Antibody mutations at the surface of PemK

The target is the mRNA interferase PemK from Gammaproteobacteria.

Target sequence: MVKFHPKKGTLLCCDFSVGFKAPEMVKIRPVVVVSPKLPGRPELCTVVPISSVEPTPLQQYHHKMNIDSLTPRLQQTDCWAKCDMIYTVALERLDRLREKEKSGKRVYLSKQITKEDLQAIEIAILNGLGLKKFLG

Starting antibody Fv: VH: EVQLVQSGAEVKKPGESLKISCKGSGYTFTNYGIGWVRQMPGKGLEWMGIIYPSSLDIRYSPSFQGQVTISADKSITTAYLQWSSLKASDTAMYYCARLRITIYKSTLHWGQGTLVTVSS VL: DIVMTQTPLSSPVTLGQPASISCRSSQSLLDIANFEHLYWLQQRPGQPPRLLIYEADIRDSGVPDRFSGSGAGTDFTLKISRVEAEDVGVYYCMQTLKEPVTFGGGTKVEIK

This is the structural model for those sequences.
């Protein structure tokens, strides 16, 4: 369980399996933290999910992740941030991403995405909110 | 102590209605889905569907869509499986199961089963 | 629907000897979050099913360590290292990756 508000741009695992209804996100998914810690909201975090399914068609609110932003398991497939799917969740829904060593031992990782990916995600979020006019 | 206690065995005739129950205790009812599983005599397990009491989301297996009704009453922590018109082919054991997959572990608990016999 | 195929259908075993049960899924049960959506259940005669193994290889609380799960993707195995009389019953694999939830056809373990 994440104990403190993670840094913006942190790649984590989020549990959407309870309290959500399709077509909302309803499964456990990798996410990117897109909010800073806000005053008066220490236990809430805003995230966007990562998908391995190529969006067809690709929209301005999608972003293909750079391999350098991804943990080893996610590097095995192409990944897209779905920046139209913006969720504010309790920290208790968040944990580090799971990996399996060659020994079979489960390990837990987090990672800061690249600066370039974070900027692209922020732009994609504005497109998803209909706020393109604020892109200079 | 997590417990799922199902209603008692039923003997029915074709065409009759039936509603069987699964009462959960020892946990926060709205935090878990309740699934229903059919086991026909001498056969394996078949998933019928699941209800998530927090959102009232109900998801039926395609082969059971329109054949049964799944529901829940949060105030008494009870899930239901219901037929409007029973058939002889509905003769089976019916289990409820509490399922949750979390980022730490999965849990799956089973009721004791309700035997439904439909015969003329 | 994800098809789950179990082999063998029946596994008569001498008391104290190992048993091995195979489960194959029609598609990978591994999700993007690295969760393996494969479960093993035990159903003793006249009883409801009981969870043995979740995430392909993690024993549920209170399950004896003679039970072990292995495999990934589409191929999974349940092993009982030393079969005891109480292990008689039918074993099922189960997937929760995609709805509807589906089960293998079952493997009957019995003492010969």
């Amino acid at each position: 369980m994440v104990k403190f508000h993670p840094k913006k741009g942190t790649l984590l695992c989020c549990d959407f399996s309870v309290g959500f209804k399709a077509p909302e996100m309803v499964k456990i998914r990798p996410v990117v933290v897109v909010s800073p810690k806000l005053p008066g909201r220490p236990e809430l975090c805003t995230v966007v999910p990562i998908s391995s399914v190529e969006p067809t068609p690709l929209q301005q609110y999608h972003h293909k992740m750079n391999i350098d932003s991804l943990t080893p398991r996610l590097q095995q497939t192409d990944c897209w941030a779905k920046c139209d799917m913006i969720y504010t969740v309790a920290l208790e829904r968040l944990d580090r991403l799971r990996e399996k060593e060659k020994s079979g031992k489960r390990v837990y990782l987090s990672k800061q995405i690249t600066k370039e990916d974070l900027q692209a995600i922020e732009i994609a979020i504005l497109n998803g909110l209909g706020l393109k006019k604020f892109l200079g | 102590e997590v417990q799922l206690v199902q209603s008692g065995a039923e003997v029915k005739k074709p065409g009759e209605s039936l509603k069987i129950s699964c009462k959960g205790s020892g946990y926060t009812f709205t935090n878990y889905g309740i699934g229903w599983v059919r086991q026909m005599p001498g056969k394996g397990l078949e998933w019928m569907g699941i209800i998530y009491p927090s959102s009232l989301d109900i998801r039926y297996s395609p082969s059971f869509q329109g054949q049964v009704t799944i529901s829940a009453d949060k105030s008494i922590t009870t899930a239901y499986l219901q037929w409007s018109s029973l058939k002889a082919s509905d003769t089976a054991m019916y289990y409820c199961a509490r399922l949750r997959i979390t980022i730490y572990k999965s849990t799956l608990h089973w009721g004791q089963g309700t035997l439904v016999t439909v015969s003329s | 629907d994800i098809v789950m195929t179990q082999t063998p259908l029946s596994s008569p075993v001498t008391l104290g000897q190992p048993a091995s049960i195979s489960c194959r899924s029609s598609q990978s049960l591994l999700d993007i979050a690295n969760f393996e959506h494969l479960y093993w259940l035990q159903q003793r005669p006249g009883q409801p099913p009981r969870l043995l193994i979740y995430e392909a290889d993690i024993r549920d609380s209170g399950v004896p360590d003679r039970f072990s799960g292995s495999g990934a993707g589409t191929d999974f195995t349940l092993k009982i290292s030393r079969v005891e009389a109480e292990d008689v019953g039918v074993y099922y694999c189960m997937q929760t990756l995609k709805e509807p939830v589906t089960f293998g056809g079952g493997t009957k373990v019995e003492i010969k």

Every structure and outcome here is computed rather than measured.

The first candidate changes A to W at position L:33 and D to Q at L:57. (H: and L: mark the heavy and light chains, each numbered sequentially; unprefixed residues are PemK's.) L:A33 rests against I28, and L:D57 forms salt bridges with K100 and R106. Is the pair tolerated without loss of affinity?

Prediction: No, affinity falls sharply. No reliable pose emerges, so the new contacts are unknown. Tryptophan's bulk, the missing negative charge or both could be responsible.

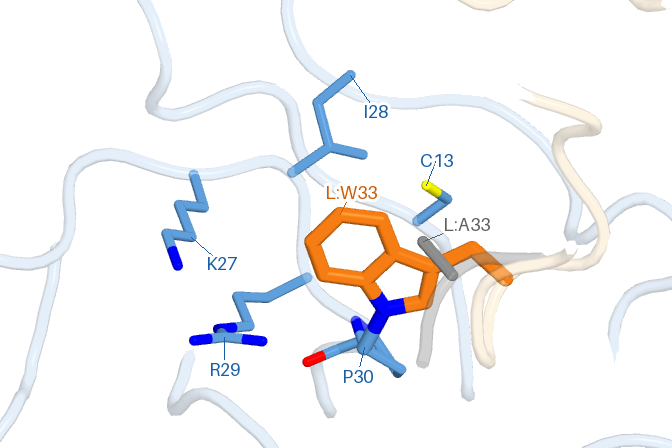
A to W at L:33 near C13, I28, R29 and P30, with the old side chain gray, the new one orange and target residues blue. Here and below, any dashes link polar atoms that lie close in one sampled model; only those that persist from model to model count as bonds in the text.

Next come I to L at position H:103 and E to F at L:55. H:I103 lies against D15, I28 and D95, while L:E55 has a salt bridge to R98 and a backbone hydrogen bond to R106. Is this a gain, a loss or neutral for binding?

Prediction: A loss, with no dependable structure. Removing the acid beside R98 is a plausible cause, though leucine's different branching may also matter.

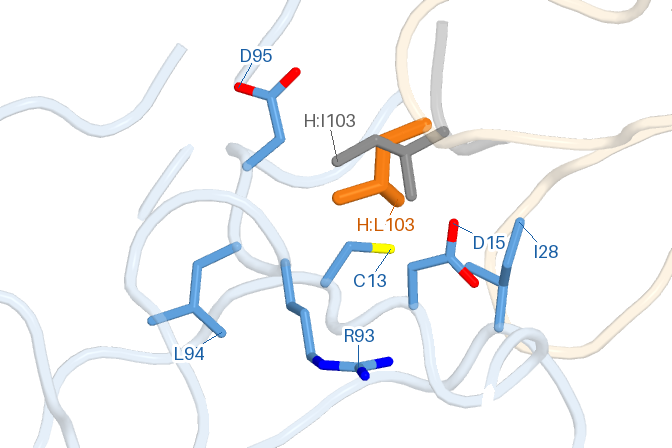
I to L at H:103, with D15, I28 and D95.

H:R100 touches V18, and L:F35 sits against I28 and R98. Should we worry about changing R to Y at position H:100 and F to Y at L:35?

Prediction: Yes, binding worsens. The antibody cannot be placed with confidence, and the effect of losing a charge cannot be separated from that of adding a hydroxyl.

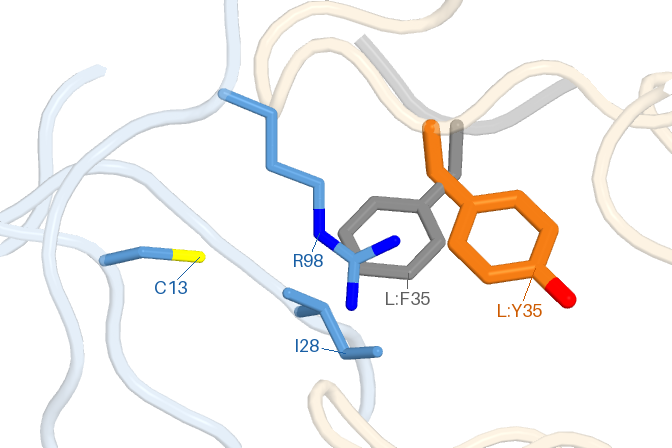
F to Y at L:35, with C13, I28 and R98.

L:D57 pairs with K100 and R106, and its neighbor L:I58 leans on R106. What do D to R at position L:57 and I to A at L:58 do to affinity?

Prediction: They reduce it greatly. The pose is uncertain, but an arginine facing two positive side chains would probably be repelled, and alanine offers less packing surface.

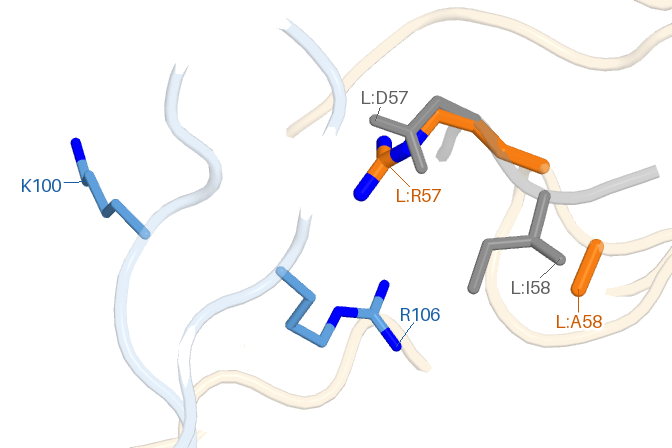
D to R at L:57 and I to A at L:58, with K100 and R106.

Another candidate changes only F to W at position L:35, enlarging the ring that meets I28 and R98. Does affinity hold up?

Prediction: No, it drops. There is no trustworthy pose to inspect, but the space may suit a plain phenyl ring better than anything larger.

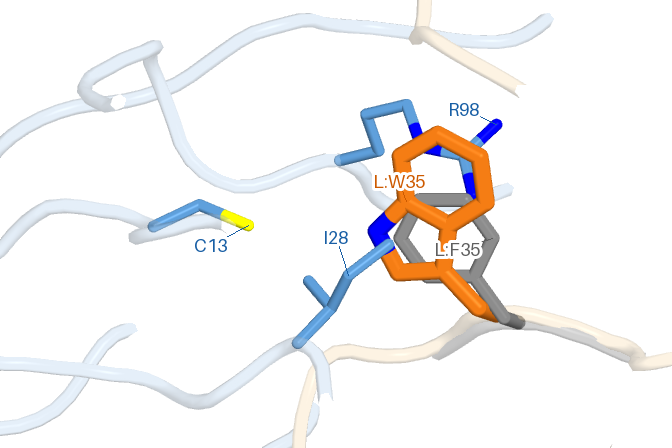
F to W at L:35, beside C13, I28 and R98.

Now take S to L at position H:54 with N to E at L:34. H:S54 only grazes G19. L:N34 lies against R73 and R98, hydrogen bonding to the former and to the latter's backbone. Gain, loss or neutral?

Prediction: Neutral, so neither mutation is kept. H:L54 settles against G19, while L:E34 touches I28, makes a backbone hydrogen bond to R73 and forms a salt bridge with R98. Nearby, L:D31 pairs with R29, L:F35 trades I28 for E99 and K100, and L:I32 loses I50 and S51. These gains and losses may simply cancel.

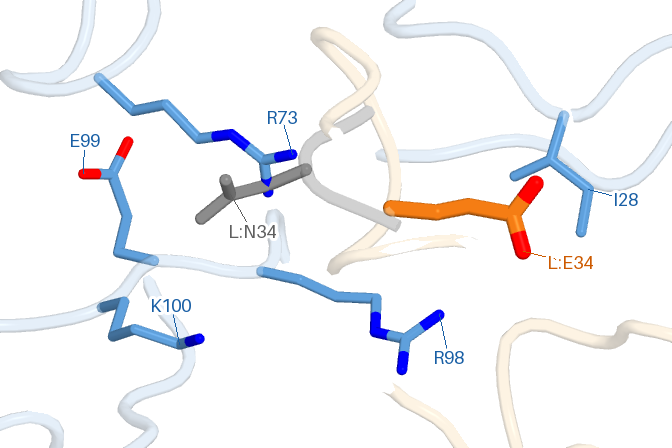
N to E at L:34, with I28, R73 and R98.

D to N at position L:57 turns the acid that bridges K100 and R106 into an amide. Is that cause for concern?

Prediction: Yes, binding is much weaker, and no convincing pose remains. Asparagine is nearly the same size and shape as aspartate, so the charge is probably what matters. That also fits the candidates carrying glutamine or arginine here.

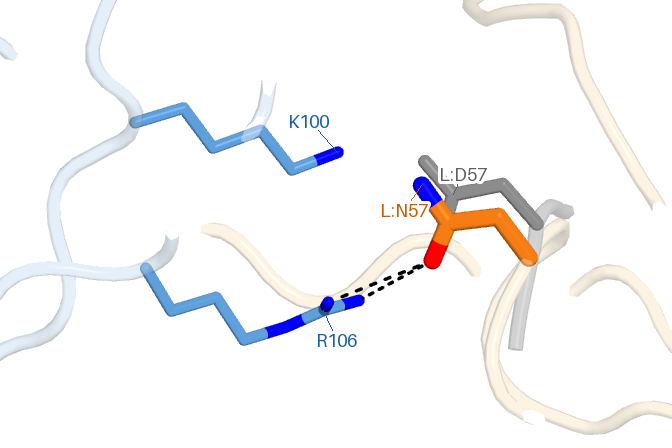
D to N at L:57, with K100 and R106.

L:L97 reaches K27 through a backbone hydrogen bond. What does L to K at position L:97 do to affinity?

Prediction: It leaves it about the same, and leucine stays. The lysine finds no lasting partner, and L:L30 loses R73, while H:I103 and H:Y104 pick up contacts with the target's L94. This side chain seems to contribute little.

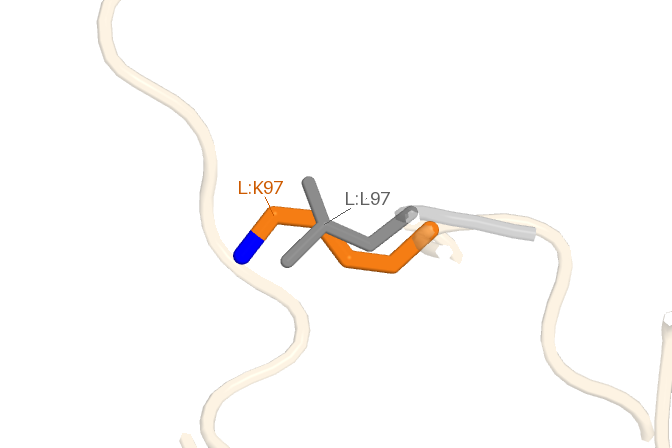
L to K at L:97, with no target residue close enough to draw.

L:A33 presents a single methyl group to I28. Is A to Q at position L:33 tolerated?

Prediction: No, much of the affinity is lost, and the pose is unresolved. Glutamine may be too long or too polar for this spot. Crowding would also fit the earlier tryptophan candidate.

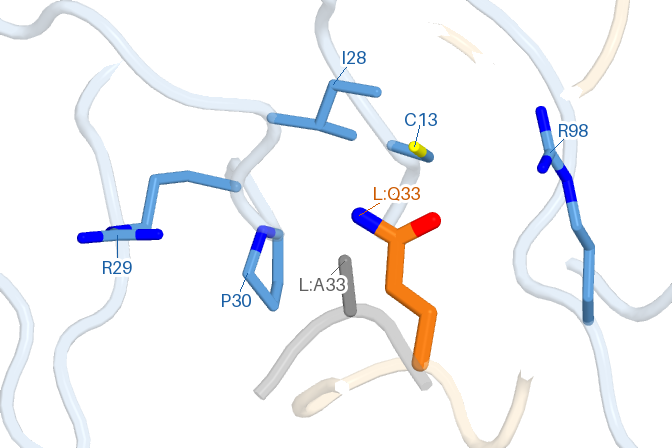
A to Q at L:33, among C13, I28, R29 and P30.

The next candidate changes I to T at both H:58 and L:58. H:I58 has no consistent target contact, whereas L:I58 rests on R106. Does binding gain, lose or stay level?

Prediction: It stays about level, and the starting antibody remains the working design. L:T58 only brushes R106, H:D57 leaves K21, and L:E55 loses its backbone hydrogen bond to R106. These contacts appear dispensable, suggesting that L:57 drove the loss when it was mutated alongside L:58.

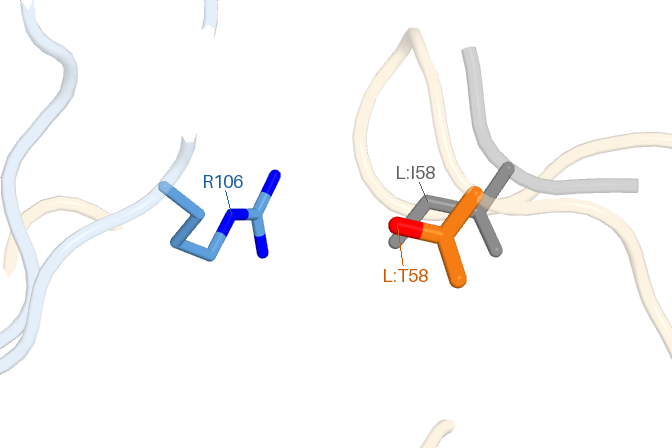
I to T at L:58, beside R106.

H:D57 lies against K21, and L:A33 against I28. Should we fear for binding with D to Q at position H:57 and A to V at L:33?

Prediction: No, binding improves, and both mutations enter the working design. H:Q57 still touches K21. L:V33 now meets C13, R29 and P30 as well as I28, although L:I32 loses I50. Compact, nonpolar valine plausibly fills a hollow that cannot hold glutamine or tryptophan, but neither mutation is tested alone, so the credit belongs to the pair.

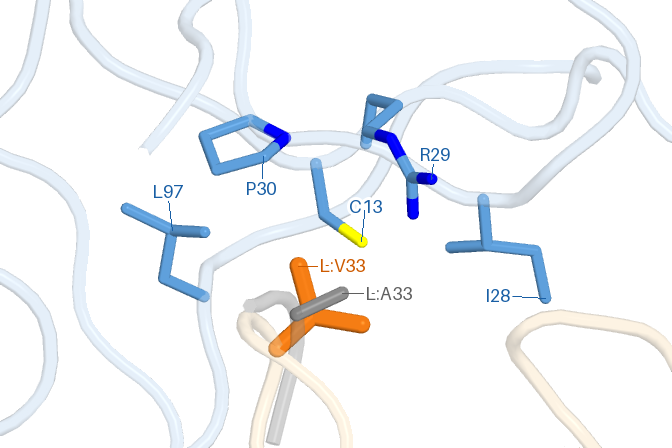
A to V at L:33, among C13, I28, R29 and P30.

H:N31 makes only glancing contact with V18. How does N to R at position H:31 affect affinity?

Prediction: It changes little, and the mutation is set aside. H:R31 does form a salt bridge with E92. Perhaps the cost of restraining a flexible side chain and shedding its water offsets the attraction.

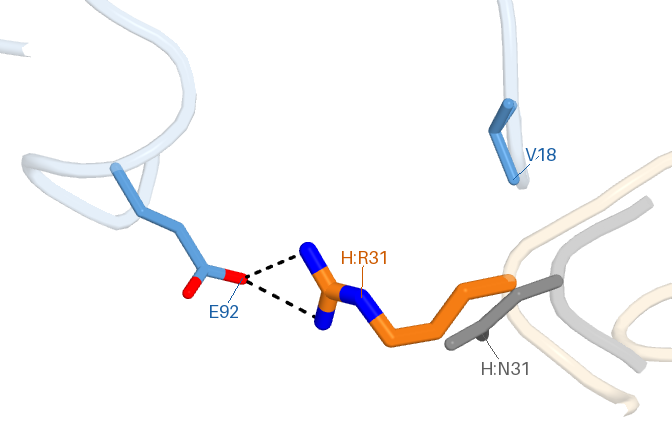
N to R at H:31, with V18 and E92.

In the working design, H:Y104 hydrogen bonds to the backbone of M1 and lies against D95. Is Y to R at position H:104 tolerated without loss of affinity?

Prediction: Yes, and affinity improves greatly, so the mutation is carried forward. H:R104 forms a salt bridge with D95 and rests against Y108. Pairing with an acid while packing beside an aromatic ring apparently outweighs the nearby positive charge of R96.

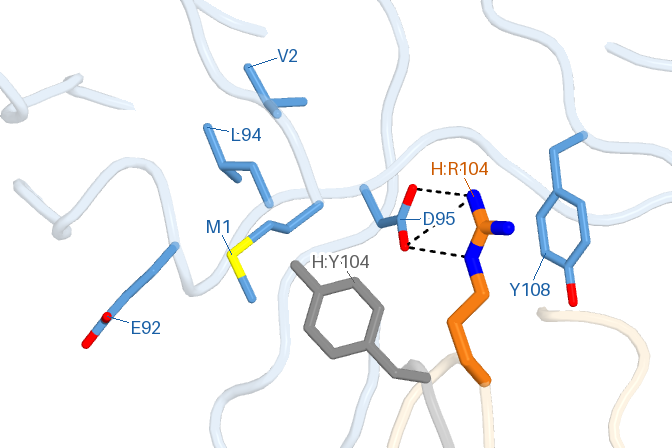
Y to R at H:104, with M1, D95 and Y108.

Consider Q to E at position H:57 with N to E at L:34. H:Q57 touches K21, while L:N34 contacts R73 and R98 and hydrogen bonds to the R98 backbone. Is that a gain, a loss or neutral?

Prediction: A loss. H:E57 lets go of K21 despite their opposite charges. L:E34 pairs with R73 and touches E99 but no longer holds R98. Elsewhere, H:Y32 gains V18 and L:E55 loses a salt bridge to R106. Since L:E34 appeared earlier in a neutral pair, the cause could be H:E57 or the changed background.

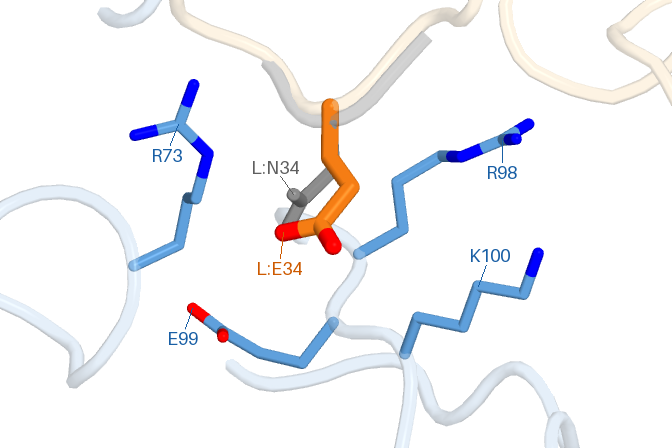
N to E at L:34, with R73, R98 and E99.

H:R104 engages D95 and Y108 close to R96, and L:F35 now rests on just R98. Should R to E at position H:104 with F to Y at L:35 worry us?

Prediction: Yes, binding is far worse. H:E104 loses the salt bridge and scarcely reaches Y108, while L:Y35 keeps R98. L:I32 also loses S51, and H:S55 gains a backbone hydrogen bond to K21. Charge reversal beside D95 is the likelier cause, though both candidates containing L:Y35 fare poorly.

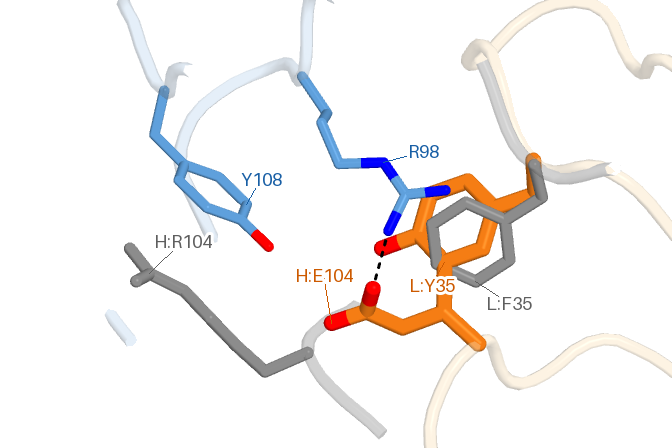
R to E at H:104 and F to Y at L:35, with R98 and Y108 and the old binder overlaid on the new pose.

L:D31 makes a backbone hydrogen bond to R73. What does D to E at position L:31 do to affinity?

Prediction: It reduces it steeply. L:E31 gains a salt bridge with R29, but the bond to R73 disappears and L:I32 loses S51. The extra methylene may shift how the loop sits, although these contacts do not fully explain so large a drop.

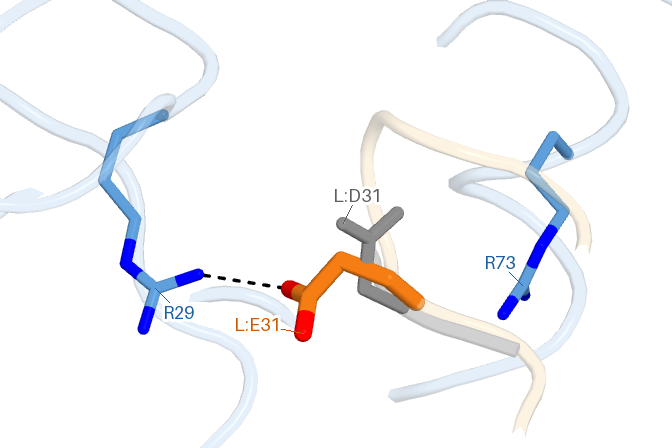
D to E at L:31, with R29 and R73.

The best design overall carries D to Q at H:57, Y to R at H:104 and A to V at L:33, and is predicted to bind far better than the start.

Final sequence: VH: EVQLVQSGAEVKKPGESLKISCKGSGYTFTNYGIGWVRQMPGKGLEWMGIIYPSSLQIRYSPSFQGQVTISADKSITTAYLQWSSLKASDTAMYYCARLRITIRKSTLHWGQGTLVTVSS VL: DIVMTQTPLSSPVTLGQPASISCRSSQSLLDIVNFEHLYWLQQRPGQPPRLLIYEADIRDSGVPDRFSGSGAGTDFTLKISRVEAEDVGVYYCMQTLKEPVTFGGGTKVEIK

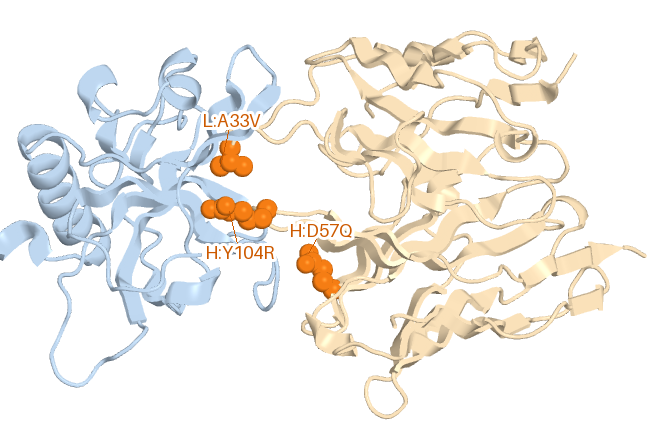
The final complex, with PemK pale blue, the antibody pale orange and side chains that differ from the start as orange spheres.

The predictions favor a binder that matches PemK's charges locally. Aspartate at L:57 faces K100 and R106, with glutamate at L:55 probably helping through R98 and R106. Arginine at H:104 suits D95 and Y108, and in the final model H:R100 pairs with D15.

They also favor close, modestly sized packing: a small nonpolar residue such as valine at L:33 against C13, I28 and P30, and phenylalanine at L:35 against R98. L:I32, H:I103 and H:Q57 add further contact, though their individual contributions are untested. H:31, H:58, L:58 and L:97 look more forgiving.

The changes to avoid, by these predictions, are neutralizing or reversing the charge at L:57, putting long or bulky residues at L:33, enlarging L:35, lengthening the aspartate at L:31 and probably placing an acid at H:104. A new salt bridge alone is no assurance of better predicted binding, especially when it displaces existing contacts.